# A nanobody against a Bacillus DUF2283 protein, substitution by substitution

The nanobody covered a surface of the Bacillus DUF2283 domain-containing protein built mostly from β-strands, where aromatic side chains lie among acidic ones and loops contribute a few aliphatic residues. All structures and binding effects described here were computed, and none was measured.

Target sequence: MKNRITFDKTANFGYIYVFNKKYKYQIKETEELEANELIALDIDRENKIVGLEVFGEEAIYIKNNEISQMYKQIDGSYYFLLVDKPVKSSSIFLGIEFLFENEDYTNFIGYKILDNEKYKKEHLN

Starting nanobody: QLQLVESGGGLVQAGGSMRLSCAASRNISSDRVGWHRQAPGKQRELVAKINGDKTYYADSVKGRFTISRDNTKNTVYLQMNSLKVEDTAVYYCAAWEFGGLGLYWGQGTQVTVSS

Folding the sequences together gives this model.
Amino acid sequence: MKNRITFDKTANFGYIYVFNKKYKYQIKETEELEANELIALDIDRENKIVGLEVFGEEAIYIKNNEISQMYKQIDGSYYFLLVDKPVKSSSIFLGIEFLFENEDYTNFIGYKILDNEKYKKEHLN
Amino acid sequence: QLQLVESGGGLVQAGGSMRLSCAASRNISSDRVGWHRQAPGKQRELVAKINGDKTYYADSVKGRFTISRDNTKNTVYLQMNSLKVEDTAVYYCAAWEFGGLGLYWGQGTQVTVSS
Repeated sequence: MKNRITFDKTANFGYIYVFNKKYKYQIKETEELEANELIALDIDRENKIVGLEVFGEEAIYIKNNEISQMYKQIDGSYYFLLVDKPVKSSSIFLGIEFLFENEDYTNFIGYKILDNEKYKKEHLN
Repeated sequence: QLQLVESGGGLVQAGGSMRLSCAASRNISSDRVGWHRQAPGKQRELVAKINGDKTYYADSVKGRFTISRDNTKNTVYLQMNSLKVEDTAVYYCAAWEFGGLGLYWGQGTQVTVSS
């Protein structure tokens, strides 16, 4: 498996690649997630989220994470999950639901793919 | 291909103010730029960042620190007010490239807050 998750210890900075190598893209911009500004989204020219920039304390579950499979299918939906913890809040942007452990959108757990047209399964795992 | 040089650090009494500057070797108007700090024996932490018109501040500095950018001078500033002894650290400027892998760091500037 290619490294789909990277962590820079000096910066306390995690990066998550949404697509596998089959999907080719050009990033046009980065937008902070409105609910939690420690998560920034690299958005390509087709308005797809191609990468997540996760800073500081929100990278807590990335720092030591070992993932053997990027996405799990649960009830027909693809999930990327860093930890097995209850979801207390979420925020939706560009066809992805971002999942949090706390009601104030902190302690990032992972995300759920909502838009199967933007995020086709052959580009996920 | 991006060089960052911090300046403006030094000694200041608690309650005082100080402004740090981060001069870039090229136009950084499209870059995401942040200030980090590292106190002795502690992990480097993000203090503030700026992306376009959007800013972020760590809880420990909200209301006291302000990040700003002057794109005509390729410079990012950190205005630090109401300084506390706990703000003592080496302050680093960082810039991020798209794709999560390109980080550029300055060499740091020491800020020492005396009581």

Numbering is sequential along each chain, without an antibody scheme, and residues belong to the binder unless marked as the target's.

In the starting design, the first reference, Trp96 of CDR3 rested against target Phe13 and Phe55. Arg32 of CDR1 formed a salt bridge with target Glu53, while Lys49 and Lys54 of CDR2 paired with target Glu32 and Glu31, respectively.

## Round 1: Trp96 to Leu, Gly99 to Ile

This CDR3 pair was predicted to be strongly deleterious. It removed an aromatic ring from target Phe13 and Phe55 and added bulk where the Gly99 backbone had hydrogen-bonded to target Asp42. The variant could not be placed reliably, leaving its contacts unknown.

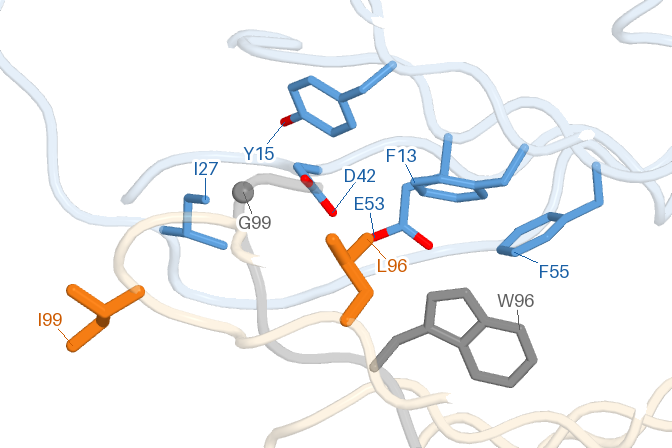
Trp96 to Leu and Gly99 to Ile near target Phe13, Asp42 and Phe55, with old side chains gray, new ones orange and target residues blue. Only one of the repeated predictions is pictured each time, with dashes for its possible hydrogen bonds; the text counts only contacts that most of the models share.

## Round 2: Gly99 to Lys

Lysine alone came out far behind in the prediction. A positive charge might seem suited to target Asp42, but the existing bond came from the backbone. No trustworthy pose emerged; perhaps the loop needed glycine's small size or flexibility.

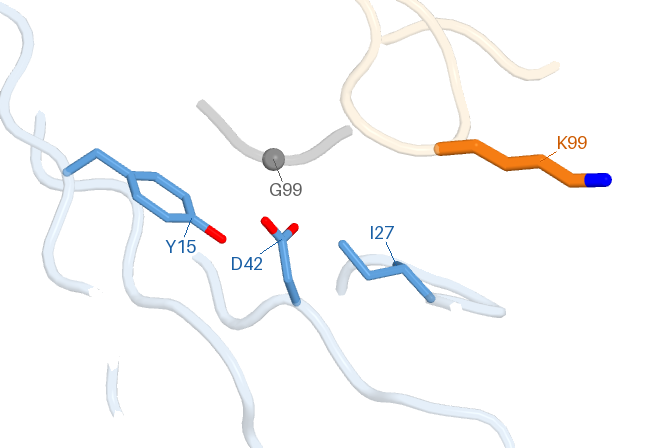
Gly99 to Lys, overlaid on the reference pose, near target Tyr15, Ile27 and Asp42.

## Round 3: Gly99 to Lys, Gly100 to Glu

Replacing both glycines was predicted to impair binding severely. Gly100 had only grazed target Tyr15 and Asp42, and the new contacts were uncertain. Since Lys99 was already costly alone, the glutamate's share could not be judged.

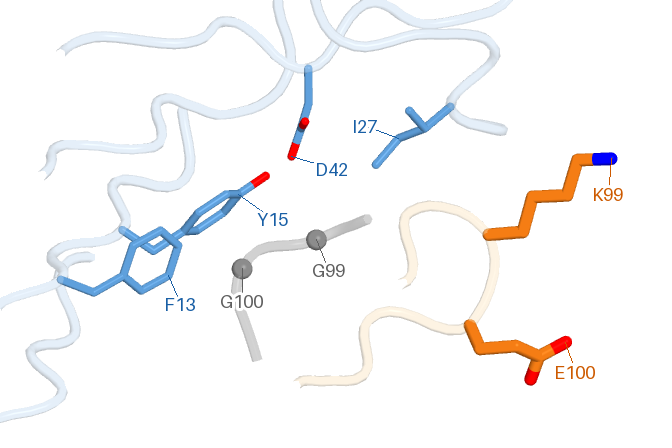
Gly99 to Lys and Gly100 to Glu, overlaid on the reference pose, near target Tyr15 and Asp42.

## Round 4: Tyr56 to Val, Gly100 to Trp

The prediction put this pair behind the reference. Tyr56 in CDR2 had leaned on target Leu38. Shortening it or crowding CDR3 could have been responsible, but there was no dependable pose to inspect.

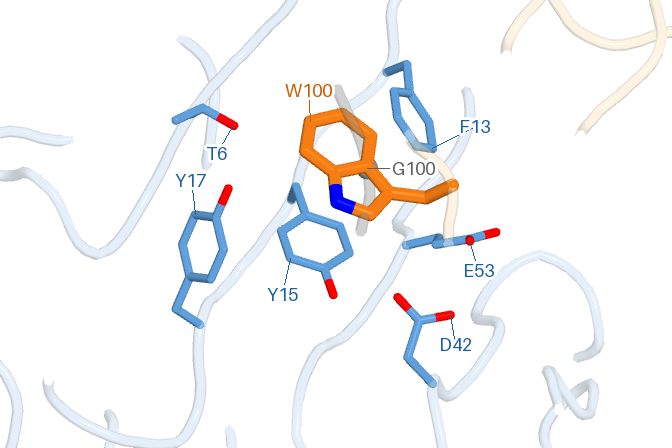
Gly100 to Trp near target Tyr15, Tyr17 and Asp42.

## Round 5: Thr55 to Val, Leu103 to Ile

These substitutions were predicted to be strongly beneficial, and both entered the reference. In CDR3, Leu103 had lain against target Asp8, whereas Ile103 reached target Phe13 and Phe55, more natural partners for a hydrocarbon. Position 55 in CDR2 lost its faint contact with target Glu37.

Nearby, Phe98 met target Asp42, the Gly99 backbone switched from target Asp42 to Glu53, and the Gly100 backbone gained a hydrogen bond to target Tyr17. The contacts point toward CDR3, although neither substitution was tested alone.

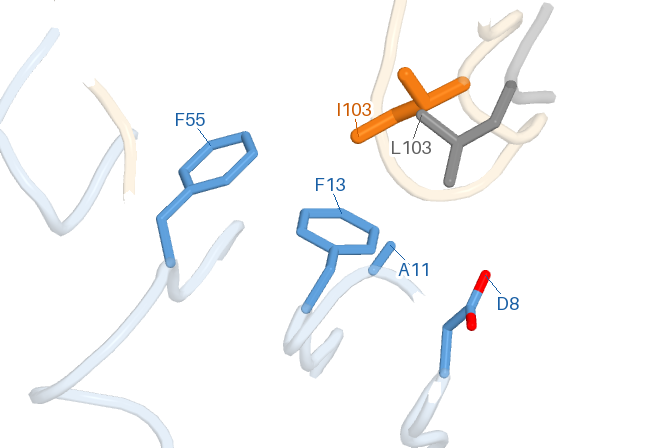
Leu103 to Ile near target Asp8, Phe13 and Phe55.

## Round 6: Arg32 to Ile, Phe98 to Pro

The pair came out ahead in the prediction and was carried forward. Position 32 traded its hydrogen bond to target Thr30 and salt bridge to target Glu53 for nonpolar contact with target Phe55. Of target Ile27, Glu29 and Asp42, all touched by Phe98, proline retained only the first.

Lys49 also reached target Phe55, while Gly99 lost its bond to target Glu53. Better burial of that phenylalanine and a stiffer CDR3 may together have outweighed the polar losses.

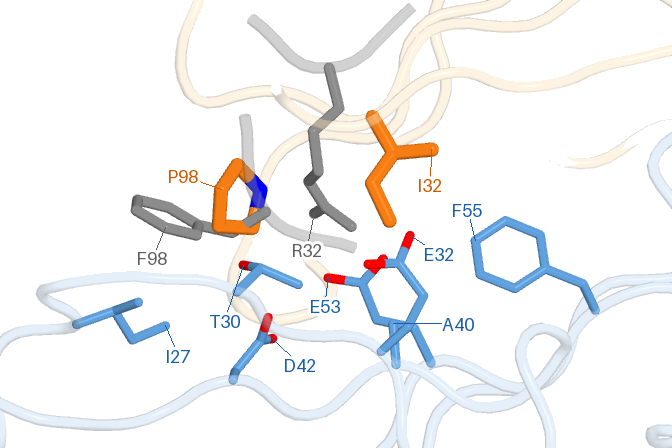
Arg32 to Ile and Phe98 to Pro near target Ile27, Thr30, Glu53 and Phe55.

## Round 7: Tyr56 to Val, Pro98 to Leu

Together these were predicted to impair binding greatly. Tyr56 had spanned target Glu37 and Leu38, but valine reached only the glutamate. Leu98 still met target Ile27, so any cost there may have come from losing proline's backbone restraint.

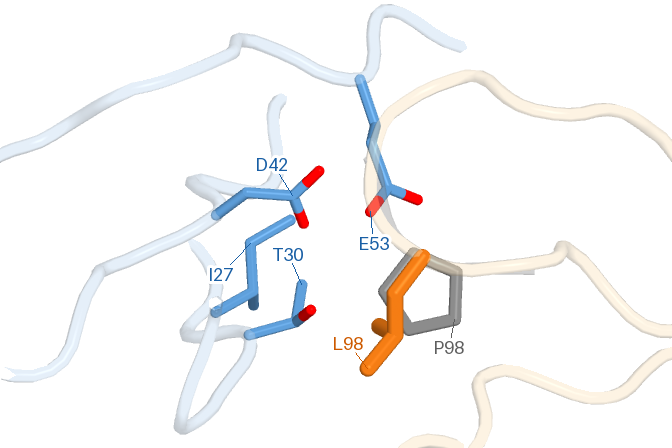
Pro98 to Leu near target Ile27, Thr30, Asp42 and Glu53.

## Round 8: Pro98 to Leu, Ile103 to Ala

This variant fell far behind in the prediction. Leu98 again retained target Ile27. In the reference, Ile103 lay against target Asp8 and Phe13, whereas alanine merely brushed the aspartate. Asn51 also lost its hydrogen bond to target Glu32. Uncovering the phenylalanine plausibly hurt, but that effect could not be separated from Leu98's.

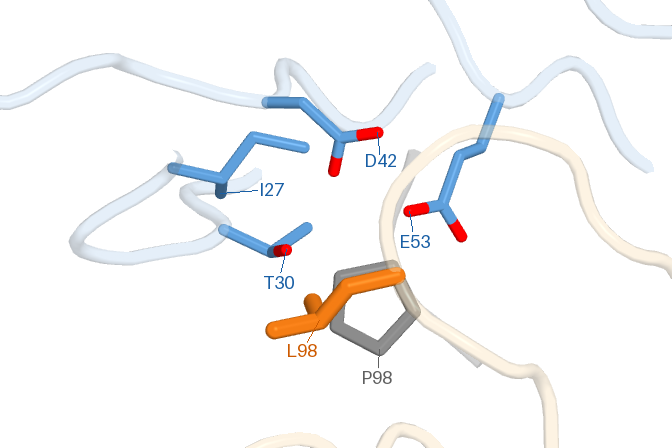
Pro98 to Leu beside target Ile27 and Asp42.

## Round 9: Gly100 to Pro

Proline here was predicted to be strongly deleterious. Its ring contacted target Tyr15 and Tyr17, but the backbone hydrogen bond to the latter disappeared. Proline lacks an amide hydrogen and restricts backbone angles, either of which might explain the loss.

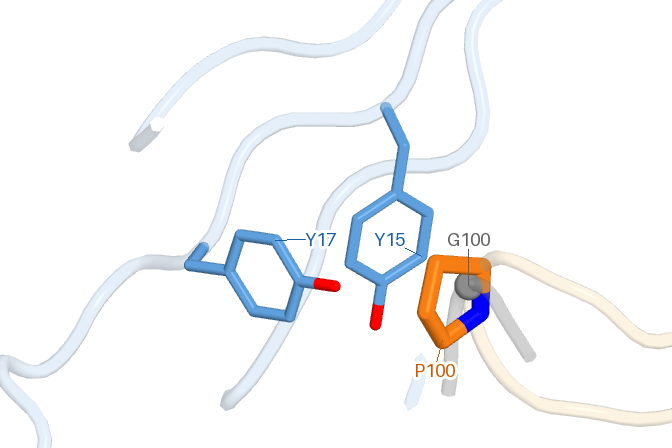
Gly100 to Pro beside target Tyr15 and Tyr17.

## Round 10: Lys54 to Asp, Ile103 to Val

A large impairment of binding was predicted. The nanobody shifted: position 54 left target Glu32 and only skimmed target Arg45, while position 103 moved from target Asp8 and Phe13 to target Tyr15. Aspartate may have been repelled by the acidic strand, though the shorter valine could also have contributed.

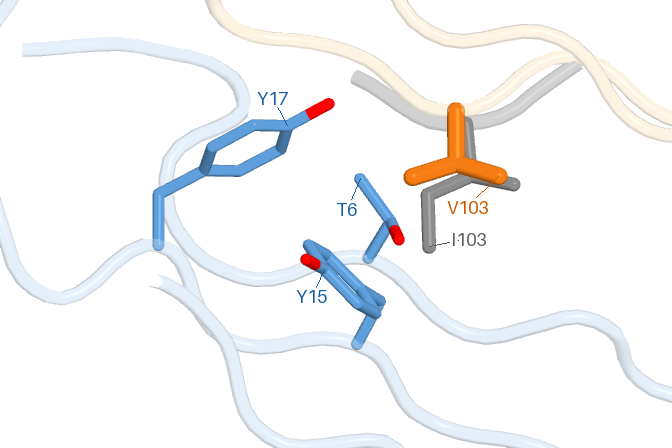
Ile103 to Val near target Thr6, Tyr15 and Tyr17, with the old binder overlaid on the new pose.

## Round 11: Asn51 to Leu, Gly100 to Val

This combination was predicted to be deleterious. Asn51 in CDR2 had hydrogen-bonded to target Glu32 and the backbone of target Thr30. Leucine, whose side chain cannot do so, simply rested on target Thr30 and Glu31. Val100 lost the bond to target Tyr17 without finding a stable partner, and Pro98 left target Ile27.

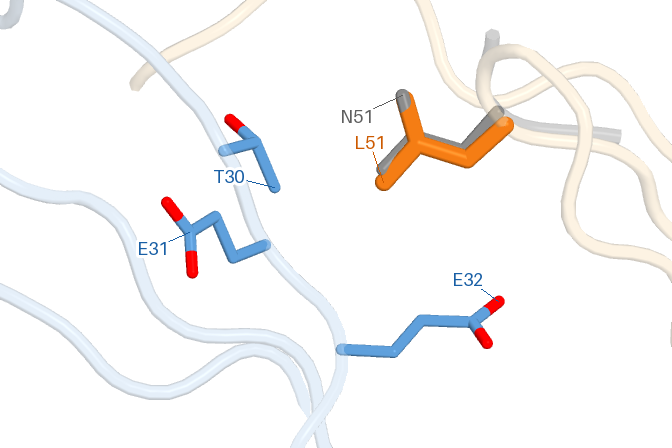
Asn51 to Leu beside target Thr30, Glu31 and Glu32.

## Round 12: Val55 to Lys

Lysine was predicted to be neutral, so valine stayed. Valine had scarcely reached target Glu37, and lysine made no lasting contact, consistent with a tolerant position at the rim.

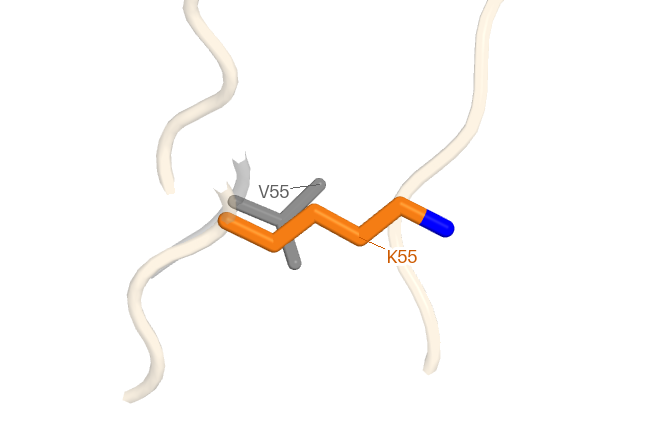
Val55 to Lys, with no target residue near enough to be drawn.

## Round 13: Pro98 to Asn, Gly99 to Arg

The prediction placed this variant far behind. Asn98 exchanged proline's contact with target Ile27 for several glancing ones. Gly99, which in this reference again bonded to target Asp42, gave way to an arginine lying against target Ile27. The added charge thus found no acidic partner.

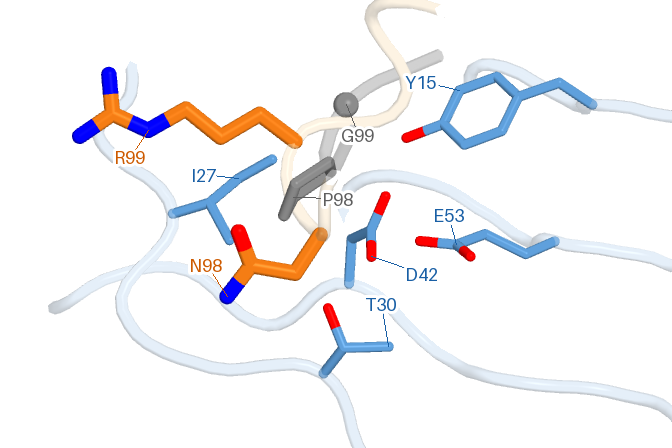
Pro98 to Asn and Gly99 to Arg near target Ile27, Asp42 and Glu53.

## Round 14: Trp96 to Phe

Phenylalanine was predicted to improve binding and joined the reference. It kept target Phe13 and Phe55 and added target Ala11, while Ile32 gained contact with target Thr30. The smaller ring probably let the surfaces settle together while preserving aromatic packing.

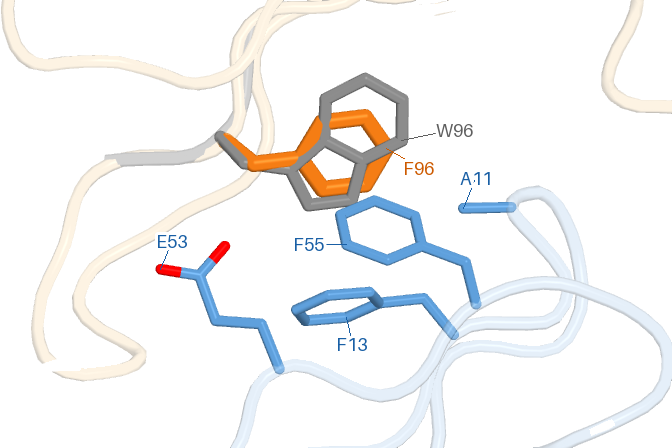
Trp96 to Phe near target Ala11, Phe13 and Phe55.

## Round 15: Gly99 to Pro

This substitution came out behind in the prediction. Pro99 touched target Tyr25, Ile27 and Asp42, but the backbone bond to the aspartate was gone and Pro98 lost target Ile27. The added packing apparently did not compensate.

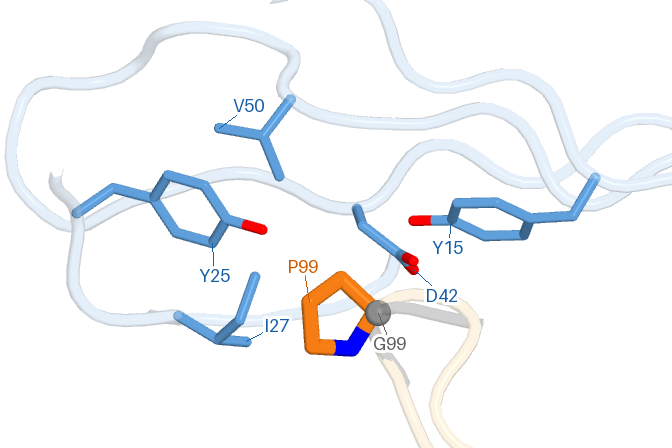
Gly99 to Pro near target Tyr25, Ile27 and Asp42.

## Round 16: Ile32 to Pro, Gly100 to Ala

The predicted effect was strongly deleterious. Pro32 kept target Phe55 but lost target Thr30, and Ala100 met target Tyr15 instead of bonding to target Tyr17. The pose shifted, and Asn51 lost both its hydrogen bonds to the target. Both substitutions restrict the backbone, so either might have unseated the loops.

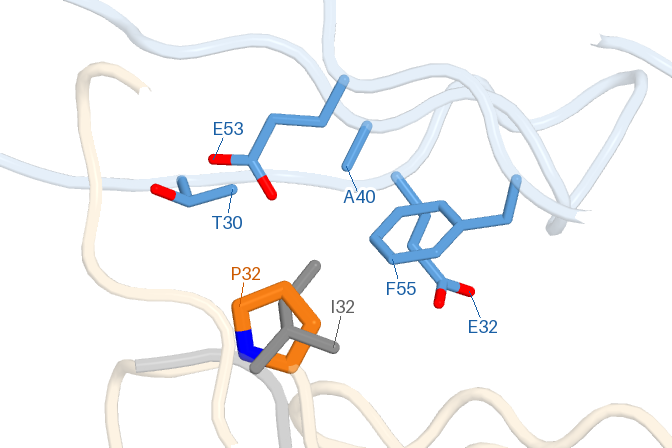
Ile32 to Pro near target Thr30, Glu32 and Phe55.

## Round 17: Gly52 to Arg, Leu101 to Lys

The pair came out about level in the prediction and was not retained. In CDR2, Arg52 hydrogen-bonded to the backbone of target Thr30, where glycine had made no stable contact. Position 101 in CDR3 had no regular partner before or after. The cost of ordering and desolvating arginine may have offset its new bond.

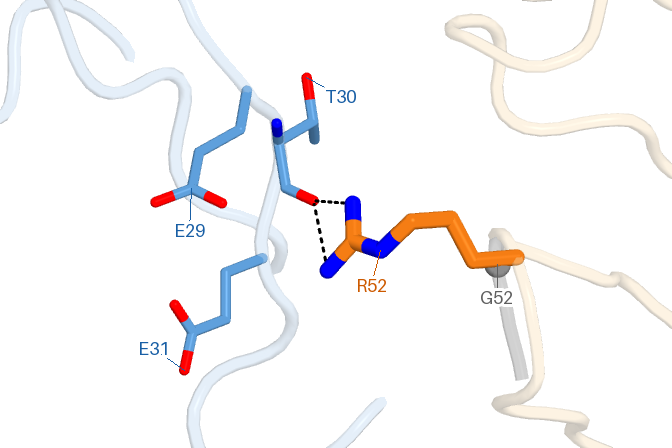
Gly52 to Arg beside target Glu29, Thr30 and Glu31.

## The resulting design

The best design came from round 14 and stood far ahead of the start in the prediction, with a confidently modelled interface. It carried Arg32 to Ile, Thr55 to Val, Trp96 to Phe, Phe98 to Pro and Leu103 to Ile.

Final sequence: QLQLVESGGGLVQAGGSMRLSCAASRNISSDIVGWHRQAPGKQRELVAKINGDKVYYADSVKGRFTISRDNTKNTVYLQMNSLKVEDTAVYYCAAFEPGGLGIYWGQGTQVTVSS

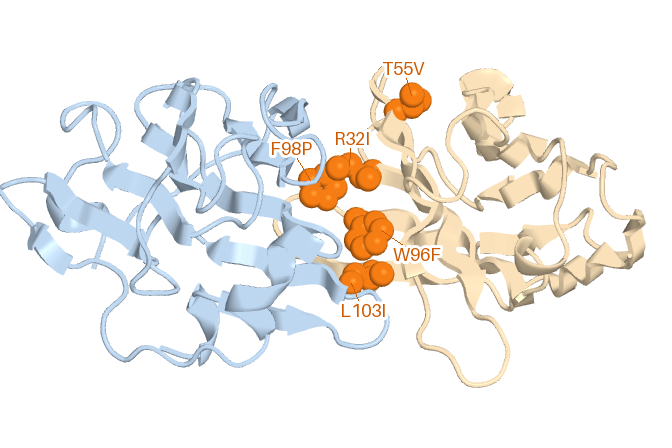
The final complex, with the target pale blue, the binder pale orange and side chains that differ from the start as orange spheres.

## What this target wants from a binder

The predictions favor compact hydrophobic side chains over target Phe13 and Phe55, supplied here by Ile32, Phe96 and Ile103 with help from framework Leu46. Beside them, they favor Pro98 against target Ile27. Only Phe96 was tested alone, so the other preferences rest on paired substitutions.

They also favor glycine at 99 and 100, with backbone hydrogen bonds to target Asp42 and Tyr17. Every variant replacing either glycine fell behind, even when it added contacts.

In CDR2, the favored arrangement keeps Lys49 and Asn51 as polar partners for target Glu32, and Tyr56 against target Leu38. Positions 52, 55 and 101 tolerated basic residues without predicted gain, so the target's acidity alone is a poor reason to add positive charge. On the evidence of paired changes, the predictions argue against an acid at 54, a hydrophobic side chain at 51, and smaller side chains at 56 or 103.